User: The target is the flagellar protein FlgN from Sphingomonadales.

Target sequence: MSTTHETIAGQVGTLLHKLEMLIDEAVSCGAELTAALPRARVEAKLPAVVGQHSLDTLSEAVQSLVAARRQTVATHKHLDKVRELMGLPVISFGEESPKPDDKVFTTGAARTDHLRIAA

Starting binder: MSEEEEIIEEIIELFEAKLENLEEVEKALESKGVGDVFSLKRVEEMIEIVRELLEIFRRLLEEVKREREQ

This is the structural model for those sequences.
Amino acid sequence: MSTTHETIAGQVGTLLHKLEMLIDEAVSCGAELTAALPRARVEAKLPAVVGQHSLDTLSEAVQSLVAARRQTVATHKHLDKVRELMGLPVISFGEESPKPDDKVFTTGAARTDHLRIAA
Amino acid sequence: MSEEEEIIEEIIELFEAKLENLEEVEKALESKGVGDVFSLKRVEEMIEIVRELLEIFRRLLEEVKREREQ
């Protein structure tokens, strides 16, 4: 077992955790802005064309953020394999397989997601 | 090529794809001034983190390759 690899694993875990938090915060911010812009236009009684370019830009940004987020599952899977091959602790690369984050909704609440809204 | 090398190369490719997507976010936000509200600083921070991760894994890949050649 290499002490240098343990140090690197700690750095990767810290960096990856921060990156994943920042991406989710940015996706959330983008969604909030996308909802707020048309509401603000209506409340200000402005013409319907107002803000269209900003909405287009936000849509592209959010789409790219979600594409960046998409690799997270594959990244953690590959990191778990590297951790295993190098004999490092399960959590050393910021693996979040445990869901002790726990603040879990009751299952029933989660089921209302759109679930089927348009039925 | 070893299993370790293959996995590390795939990790590098995933982070390279992530970097490209984040750079597209940065470009979009810079062109429109939306960055004041959306925090362009945060996107730049994400980009720097990905670059740091790439540097780490590229060095790890070189280390693994050298050990294999022995």

Advisor: Every structure and binding effect here is a computational prediction, not a measurement.

User: The first mutant puts lysine in place of the binder's Ala17, leucine in place of Ser39 and alanine in place of Met46. On the target, Ala17 grazes Gln71, Ser39 has no steady partner, and Met46 meets Leu19, Leu22 and Ile23. Upgrade or downgrade?

Advisor: A predicted upgrade, making this the current lead. Leu39 covers the target's Ala26 and Cys29, plausibly adding hydrophobic burial. Lys17 and Ala46 touch little, but the binder's Arg42 gains a salt bridge to the target's Glu25, perhaps using room the methionine vacates.

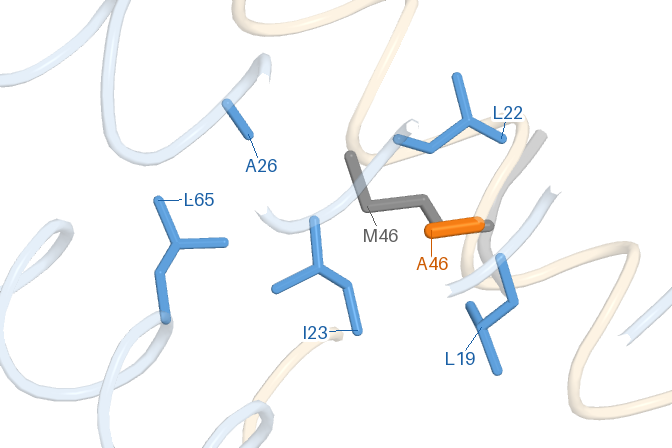
Alanine in place of Met46 near the target's Leu19, Leu22 and Ile23, with the old side chain gray, the new orange and target residues blue. Each close-up shows one of several predicted models, with close polar atoms joined by dashes; some don't hold up in repeat predictions, and the text doesn't count them.

User: State how binding changes with phenylalanine in place of Glu10, isoleucine in place of Arg42 and isoleucine in place of Leu53. Glu10 hydrogen-bonds to the target's His78, Arg42 pairs with its Glu25, and Leu53 contacts its Val12 and Leu15.

Advisor: Predicted binding is greatly diminished. Both polar links vanish, and Ile53 misses Val12. Branching near the backbone may fit poorly there, though no mutation is isolated.

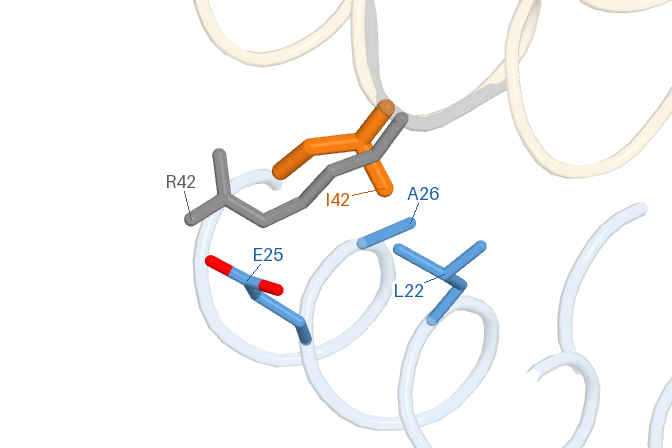
Isoleucine in place of Arg42, beside the target's Leu22, Glu25 and Ala26.

User: Would ordering lysine in place of Leu22, proline in place of Lys32 and tyrosine in place of Phe57 give me a better binder? The originals touch the target's Ala68, Thr57, and Val12 plus Leu79, respectively.

Advisor: No, a far worse one by prediction. No reliable complex emerges, so contacts cannot explain it. Polar groups in hydrophobic positions, or proline disturbing the first helix, could be responsible.

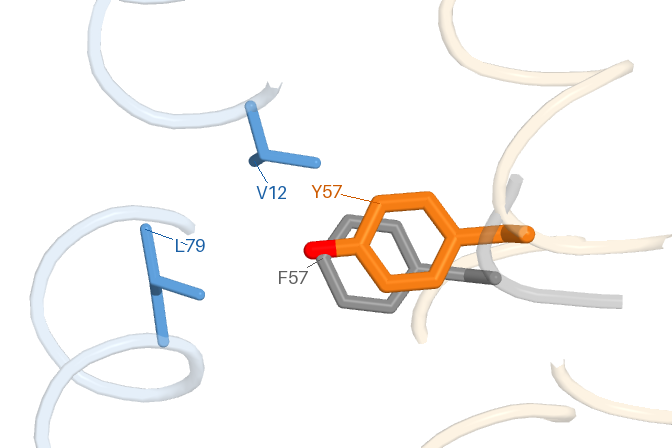
Tyrosine in place of Phe57, with the target's Val12 and Leu79.

User: Is tyrosine in place of Glu52, with proline in place of Leu53, an upgrade or a downgrade? Both originals contact the target's Leu15, and Leu53 also its Val12.

Advisor: A large predicted downgrade. Both still touch Leu15, but Pro53 loses Val12. Proline lacks a backbone NH and probably strains the second helix.

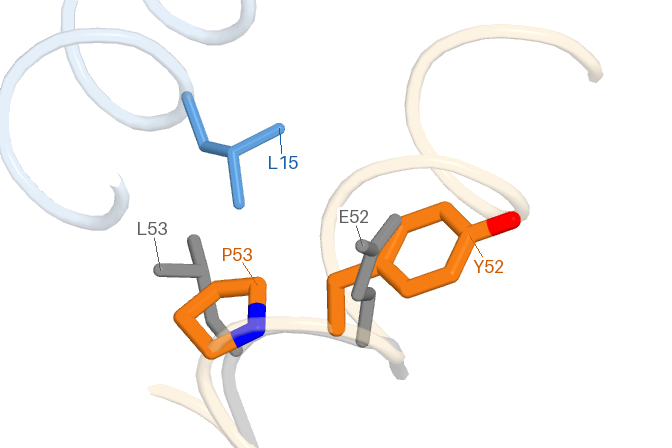
Proline in place of Leu53 and tyrosine in place of Glu52 near the target's Leu15, with the old binder overlaid on the new pose.

User: How is the interaction altered by threonine in place of Ile11 and valine in place of Lys18? Ile11 contacts the target's His78 and Leu79; Lys18 touches its Leu19 and hydrogen-bonds with its Ala68 and Gln71.

Advisor: It is predicted to be enhanced, and this becomes the current lead. Thr11 makes only light contact. Val18 keeps the backbone bond to Gln71 and nestles against the target's Thr72, while the binder's Asn21 also bonds to Gln71. Smaller side chains may let the helices settle together.

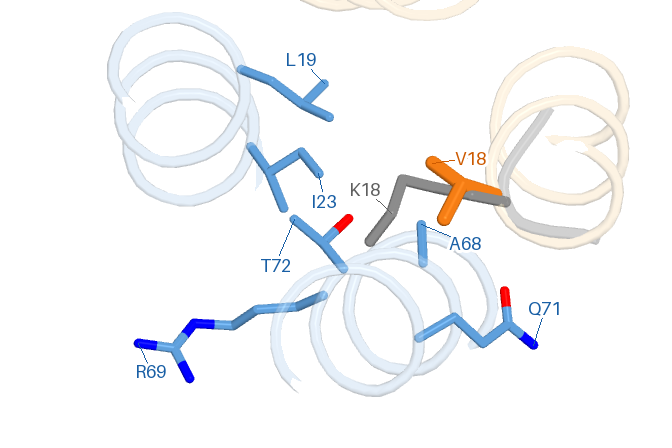
Valine in place of Lys18, near the target's Ala68, Gln71 and Thr72.

User: Would leucine in place of Glu52 and glutamine in place of Glu63 make a better binder? Glu52 touches the target's Leu15, and Glu63 hydrogen-bonds to its His5.

Advisor: No, an equivalent one is expected, so the lead stays. Leu52 keeps its contact and Gln63 only brushes His5, suggesting that bond contributes little.

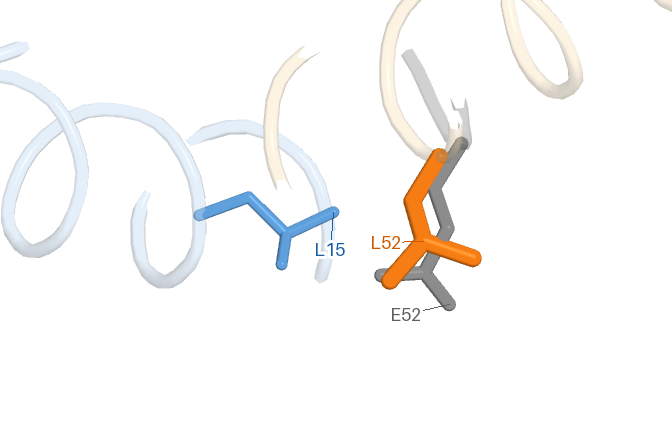
Leucine in place of Glu52, beside the target's Leu15.

User: Consider glutamate in place of Val25, isoleucine in place of Val34 and asparagine in place of Arg42. On the target, Val25 meets Ala61, Ser64 and Leu65, Val34 meets Ser54, Thr57 and Leu58, and Arg42 pairs with Glu25. Upgrade or downgrade?

Advisor: A predicted downgrade. Ile34 keeps its partners, and Asn42 hydrogen-bonds to the target's Glu25. The binder's new glutamate loses Ser64 and puts charge against nonpolar Ala61 and Leu65, the likeliest cost.

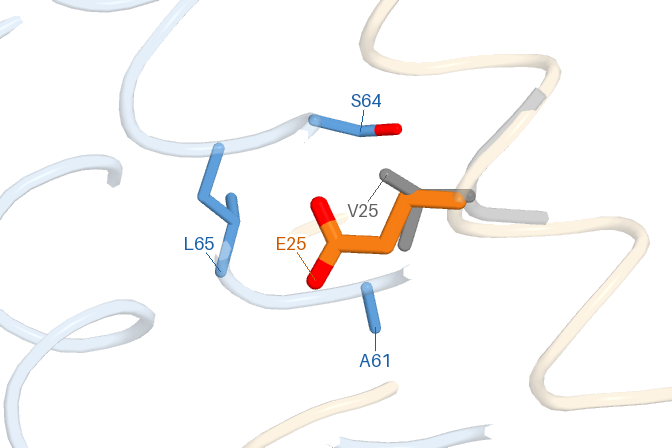
Glutamate in place of Val25, facing the target's Ala61, Ser64 and Leu65.

User: State the effect of methionine in place of Lys32, which touches the target's His53 and Thr57, and tryptophan in place of Val50, which touches its Leu19.

Advisor: Modelled binding is sharply diminished. Met32 trades His53 for the target's Ser54, and Trp50 extends to its Thr72. Several first-helix contacts disappear, so the bulky ring may wedge the partners apart.

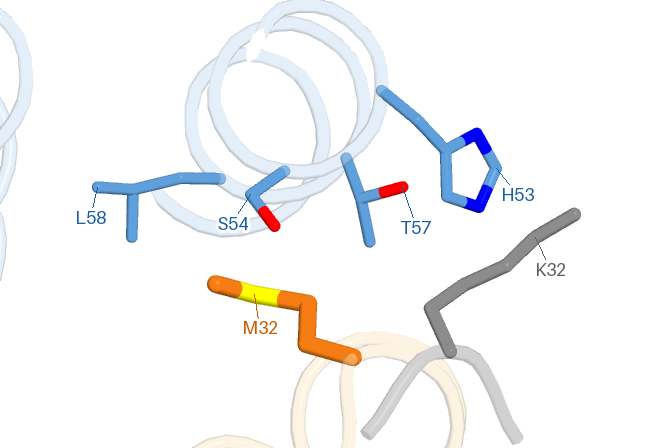
Methionine in place of Lys32, near the target's His53, Ser54 and Thr57.

User: Would I get a better binder with glutamate in place of Asp36, phenylalanine in place of Leu53 and leucine in place of Phe57? On the target, Asp36 touches Leu33, Leu53 meets Val12 and Leu15, and Phe57 meets Val12 and Leu79.

Advisor: No, a much worse one, as computed. Glu36 keeps Leu33, Leu57 loses steady contact, and Phe53 additionally reaches the target's Leu16 and Leu19. That ring may crowd a site sized for leucine.

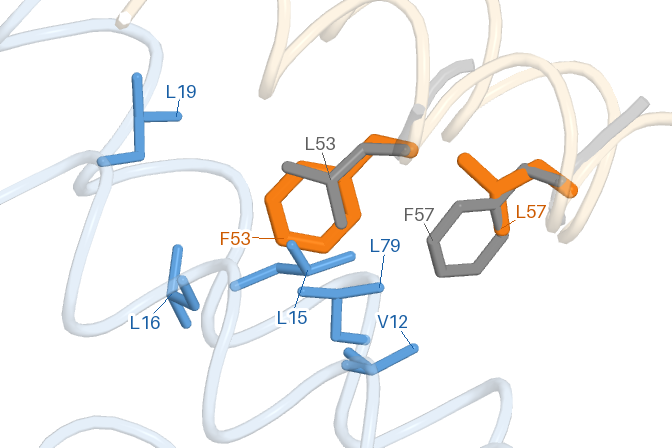
Phenylalanine in place of Leu53 and leucine in place of Phe57, with the target's Val12, Leu15 and Leu79.

User: Upgrade or downgrade: glutamate in place of Lys17, isoleucine in place of Val18 and proline in place of Leu53? Lys17 touches the target's Gln71, Val18 its Gln71 and Thr72, and Leu53 its Val12 and Leu15.

Advisor: A predicted downgrade. Glu17 only skims Gln71, Ile18 adds the target's Leu19, and Pro53 retains both partners. Helix strain from proline is again a plausible cause.

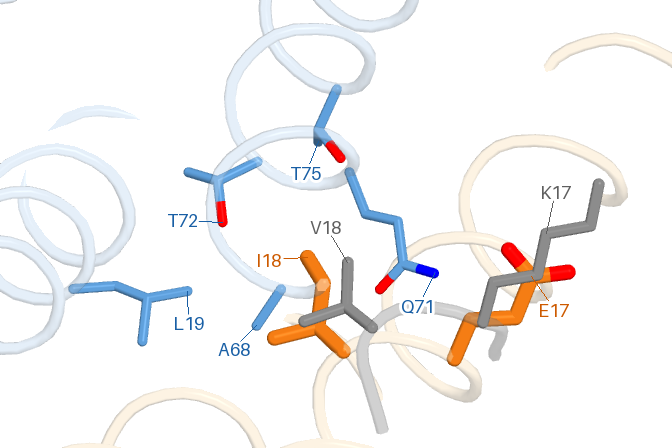
Isoleucine in place of Val18 and glutamate in place of Lys17, near the target's Leu19, Gln71 and Thr72.

User: How does binding respond to alanine in place of Lys17, alanine in place of Val18 and leucine in place of Val34? The first two contact the target's Gln71, Val18 also its Thr72, and Val34 its Ser54, Thr57 and Leu58.

Advisor: Predicted binding is essentially unaltered. Ala17 and Leu34 keep their partners. Ala18 swaps Thr72 for the target's Ala68 but retains the backbone bond to Gln71, so a small side chain seems sufficient.

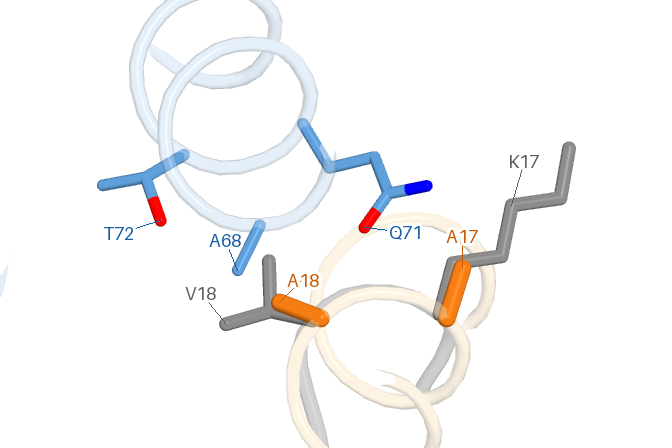
Alanine in place of both Val18 and Lys17, beside the target's Ala68, Gln71 and Thr72.

User: Would ordering asparagine in place of Ile8 and tyrosine in place of Leu39 improve my binder? Ile8 grazes the target's Val82; Leu39 covers its Ala26 and Cys29.

Advisor: No, it is predicted to be worse. Asn8 still grazes Val82, while Tyr39 spreads onto the target's Gly30, Leu33 and Leu65. The ring may be oversized, or losing isoleucine may loosen the binder's own fold.

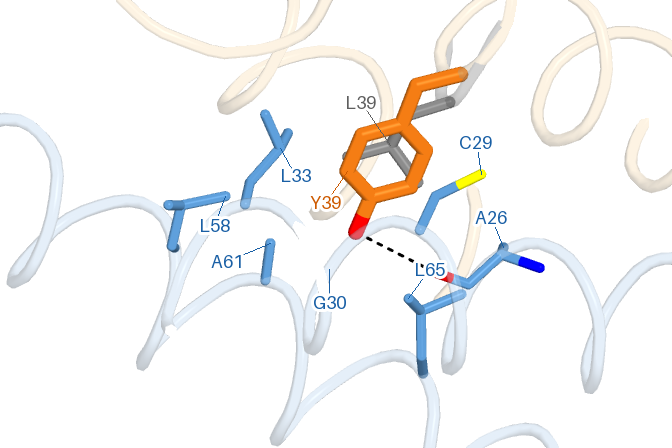
Tyrosine in place of Leu39, among the target's Ala26, Cys29, Gly30 and Leu33.

User: Take glutamine in place of Glu3, glutamine in place of Asn21 and histidine in place of Arg42. Glu3 and Arg42 form salt bridges with the target's Lys81 and Glu25, and Asn21 bonds to its Gln71. Upgrade or downgrade?

Advisor: Neither; a sideways move in the predictions. Gln3 disengages, Gln21 bonds to the target's Ser64 instead, and His42 rests against its Glu25 and Ala26. Both salt bridges look dispensable, perhaps because water competes for those charges.

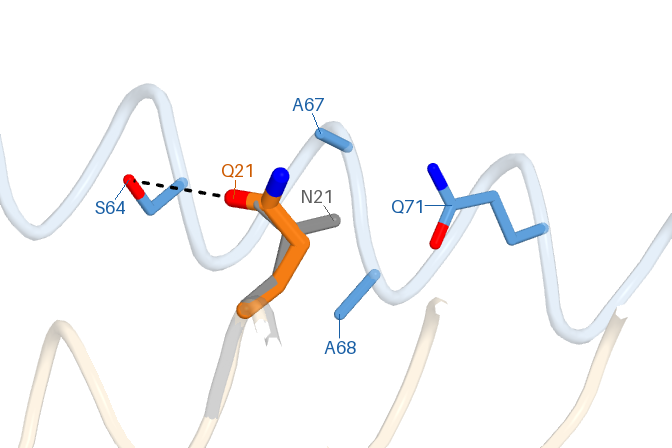
Glutamine in place of Asn21, near the target's Ser64, Ala68 and Gln71.

User: State what happens with serine in place of Lys17, asparagine in place of Asp36 and valine in place of Ile56. They contact the target's Gln71, Leu33, and Gln11 plus Val12, respectively.

Advisor: The computed interaction is about unchanged. Ser17 and Asn36 keep their partners while Val56 touches more lightly, suggesting some slack at these positions.

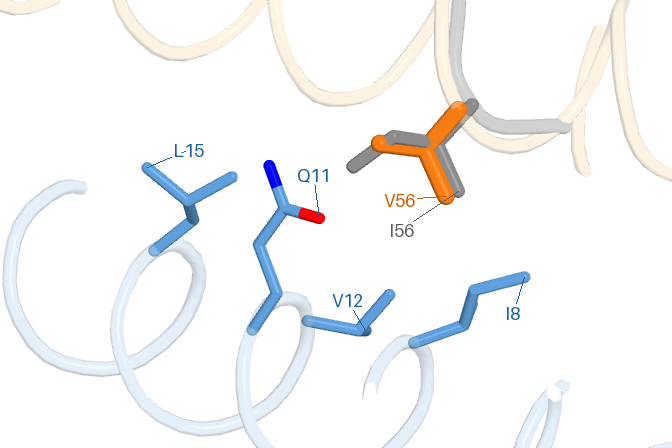
Valine in place of Ile56, near the target's Ile8, Gln11 and Val12.

User: Would arginine in place of Lys32 and leucine in place of Arg42 bind better? Lys32 touches the target's His53 and Thr57; Arg42 touches its Leu22 and pairs with its Glu25.

Advisor: No, about equally, by prediction. Arg32 adds a salt bridge to the target's Glu60, while Leu42 gives one up and lies against its Glu25 and Ala26. The changes may cancel, or both may matter little.

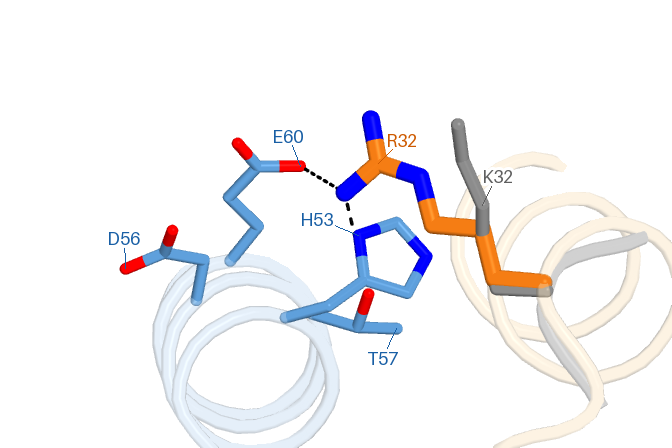
Arginine in place of Lys32, with the target's His53, Thr57 and Glu60.

User: Is it an upgrade or a downgrade to put tyrosine in place of Asn21, tryptophan in place of Val25 and phenylalanine in place of Val43? On the target, Asn21 bonds to Gln71, Val25 meets Ala61, Ser64 and Leu65, and Val43 grazes Ala26 and Leu65.

Advisor: A steep predicted downgrade. Tyr21 loses the Gln71 bond, Trp25 leaves Leu65 and bonds to Ser64, and Phe43 contacts Leu65. Three rings probably overfill this closely fitted region.

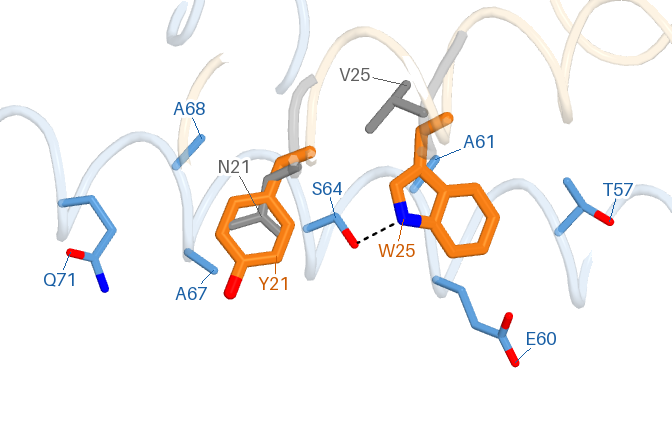
Tryptophan in place of Val25 and tyrosine in place of Asn21, along the target's Ala61, Ser64 and Ala68.

User: How do glutamine in place of Glu3 and leucine in place of Phe57 alter binding? Glu3 pairs with the target's Lys81; Phe57 contacts its Val12 and Leu79.

Advisor: They leave predicted binding about the same. Gln3 disengages and Leu57 only brushes Leu79, but the binder's Thr11 and Phe15 move against Leu79, perhaps compensating. This points toward Phe53 as the problem in the earlier Leu57 mutant.

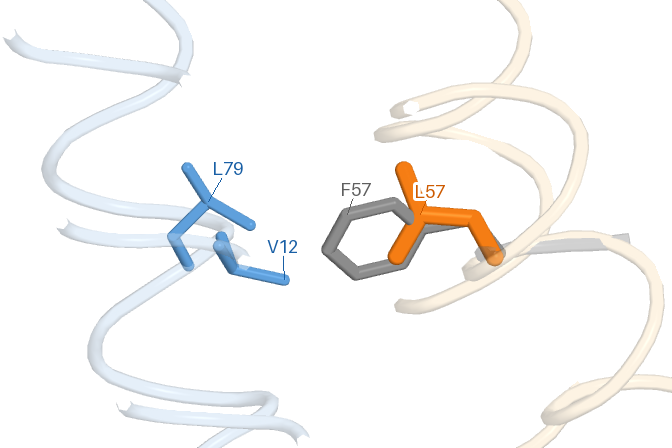
Leucine in place of Phe57, with the target's Val12 and Leu79.

User: Would ordering tyrosine in place of Leu22, methionine in place of Leu29 and isoleucine in place of Val50 give me a better binder? On the target, Leu22 touches Ala68, Leu29 grazes Ala61, and Val50 touches Leu19.

Advisor: No, a worse one is predicted. Met29 and Ile50 keep their partners. Tyr22 reaches the target's Leu19 and Ile23 and bonds to its Thr72, but the binder's Val18 loses Thr72 and its bond to Gln71, suggesting the ring displaces it.

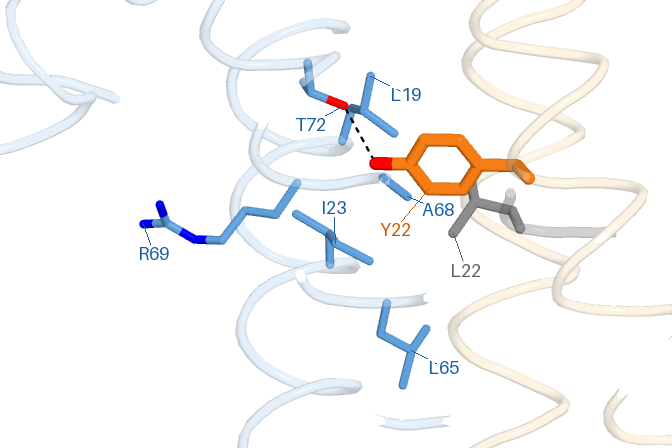
Tyrosine in place of Leu22, among the target's Leu19, Ile23, Ala68 and Thr72.

User: Which design is best overall?

Advisor: The current lead, carrying Thr11, Lys17, Val18, Leu39 and Ala46. Its modelled interface is confident, and its predicted binding is far better than the starting binder's.

Final sequence: MSEEEEIIEETIELFEKVLENLEEVEKALESKGVGDVFLLKRVEEAIEIVRELLEIFRRLLEEVKREREQ

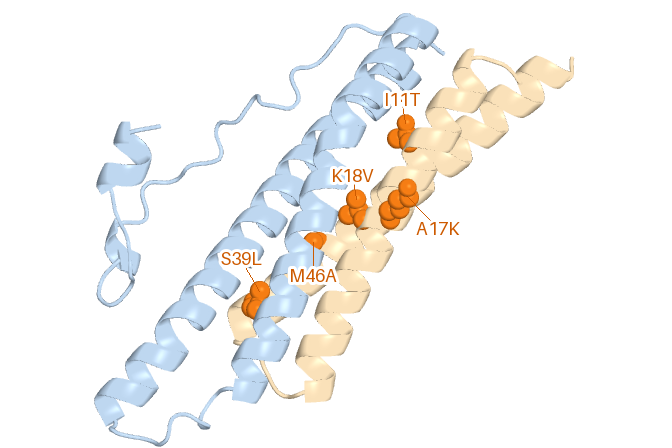
The final complex, target pale blue and binder pale orange, with side chains that differ from the start as orange spheres.

User: What does this target want from a binder?

Advisor: The predictions favor two unbroken helices presenting modestly sized hydrophobic side chains, though the mutations come in groups, so individual roles are inferred.

On the binder's first helix, they favor a small residue at 18 near the target's Gln71, leucine at 22 against its Ala68, and valine at 25 against its Ala61 and Leu65. Glu10, Leu14 and Phe15, around the target's Thr75 and His78, are largely untested.

On the second helix, they favor leucine at 39 over the target's Ala26 and Cys29, alanine at 46, valine at 50 against its Leu19, and leucine at 53 against its Val12 and Leu15. Every mutant replacing Leu53 is predicted to be worse.

Binder positions 3, 17, 34, 36, 42 and 63 tolerate some variation, and surface salt bridges seem to add little. The predictions argue against proline within a helix, charge at 22 or 25, and aromatic rings at 22, 25, 39, 50 or 53, even when those rings reach more of the target.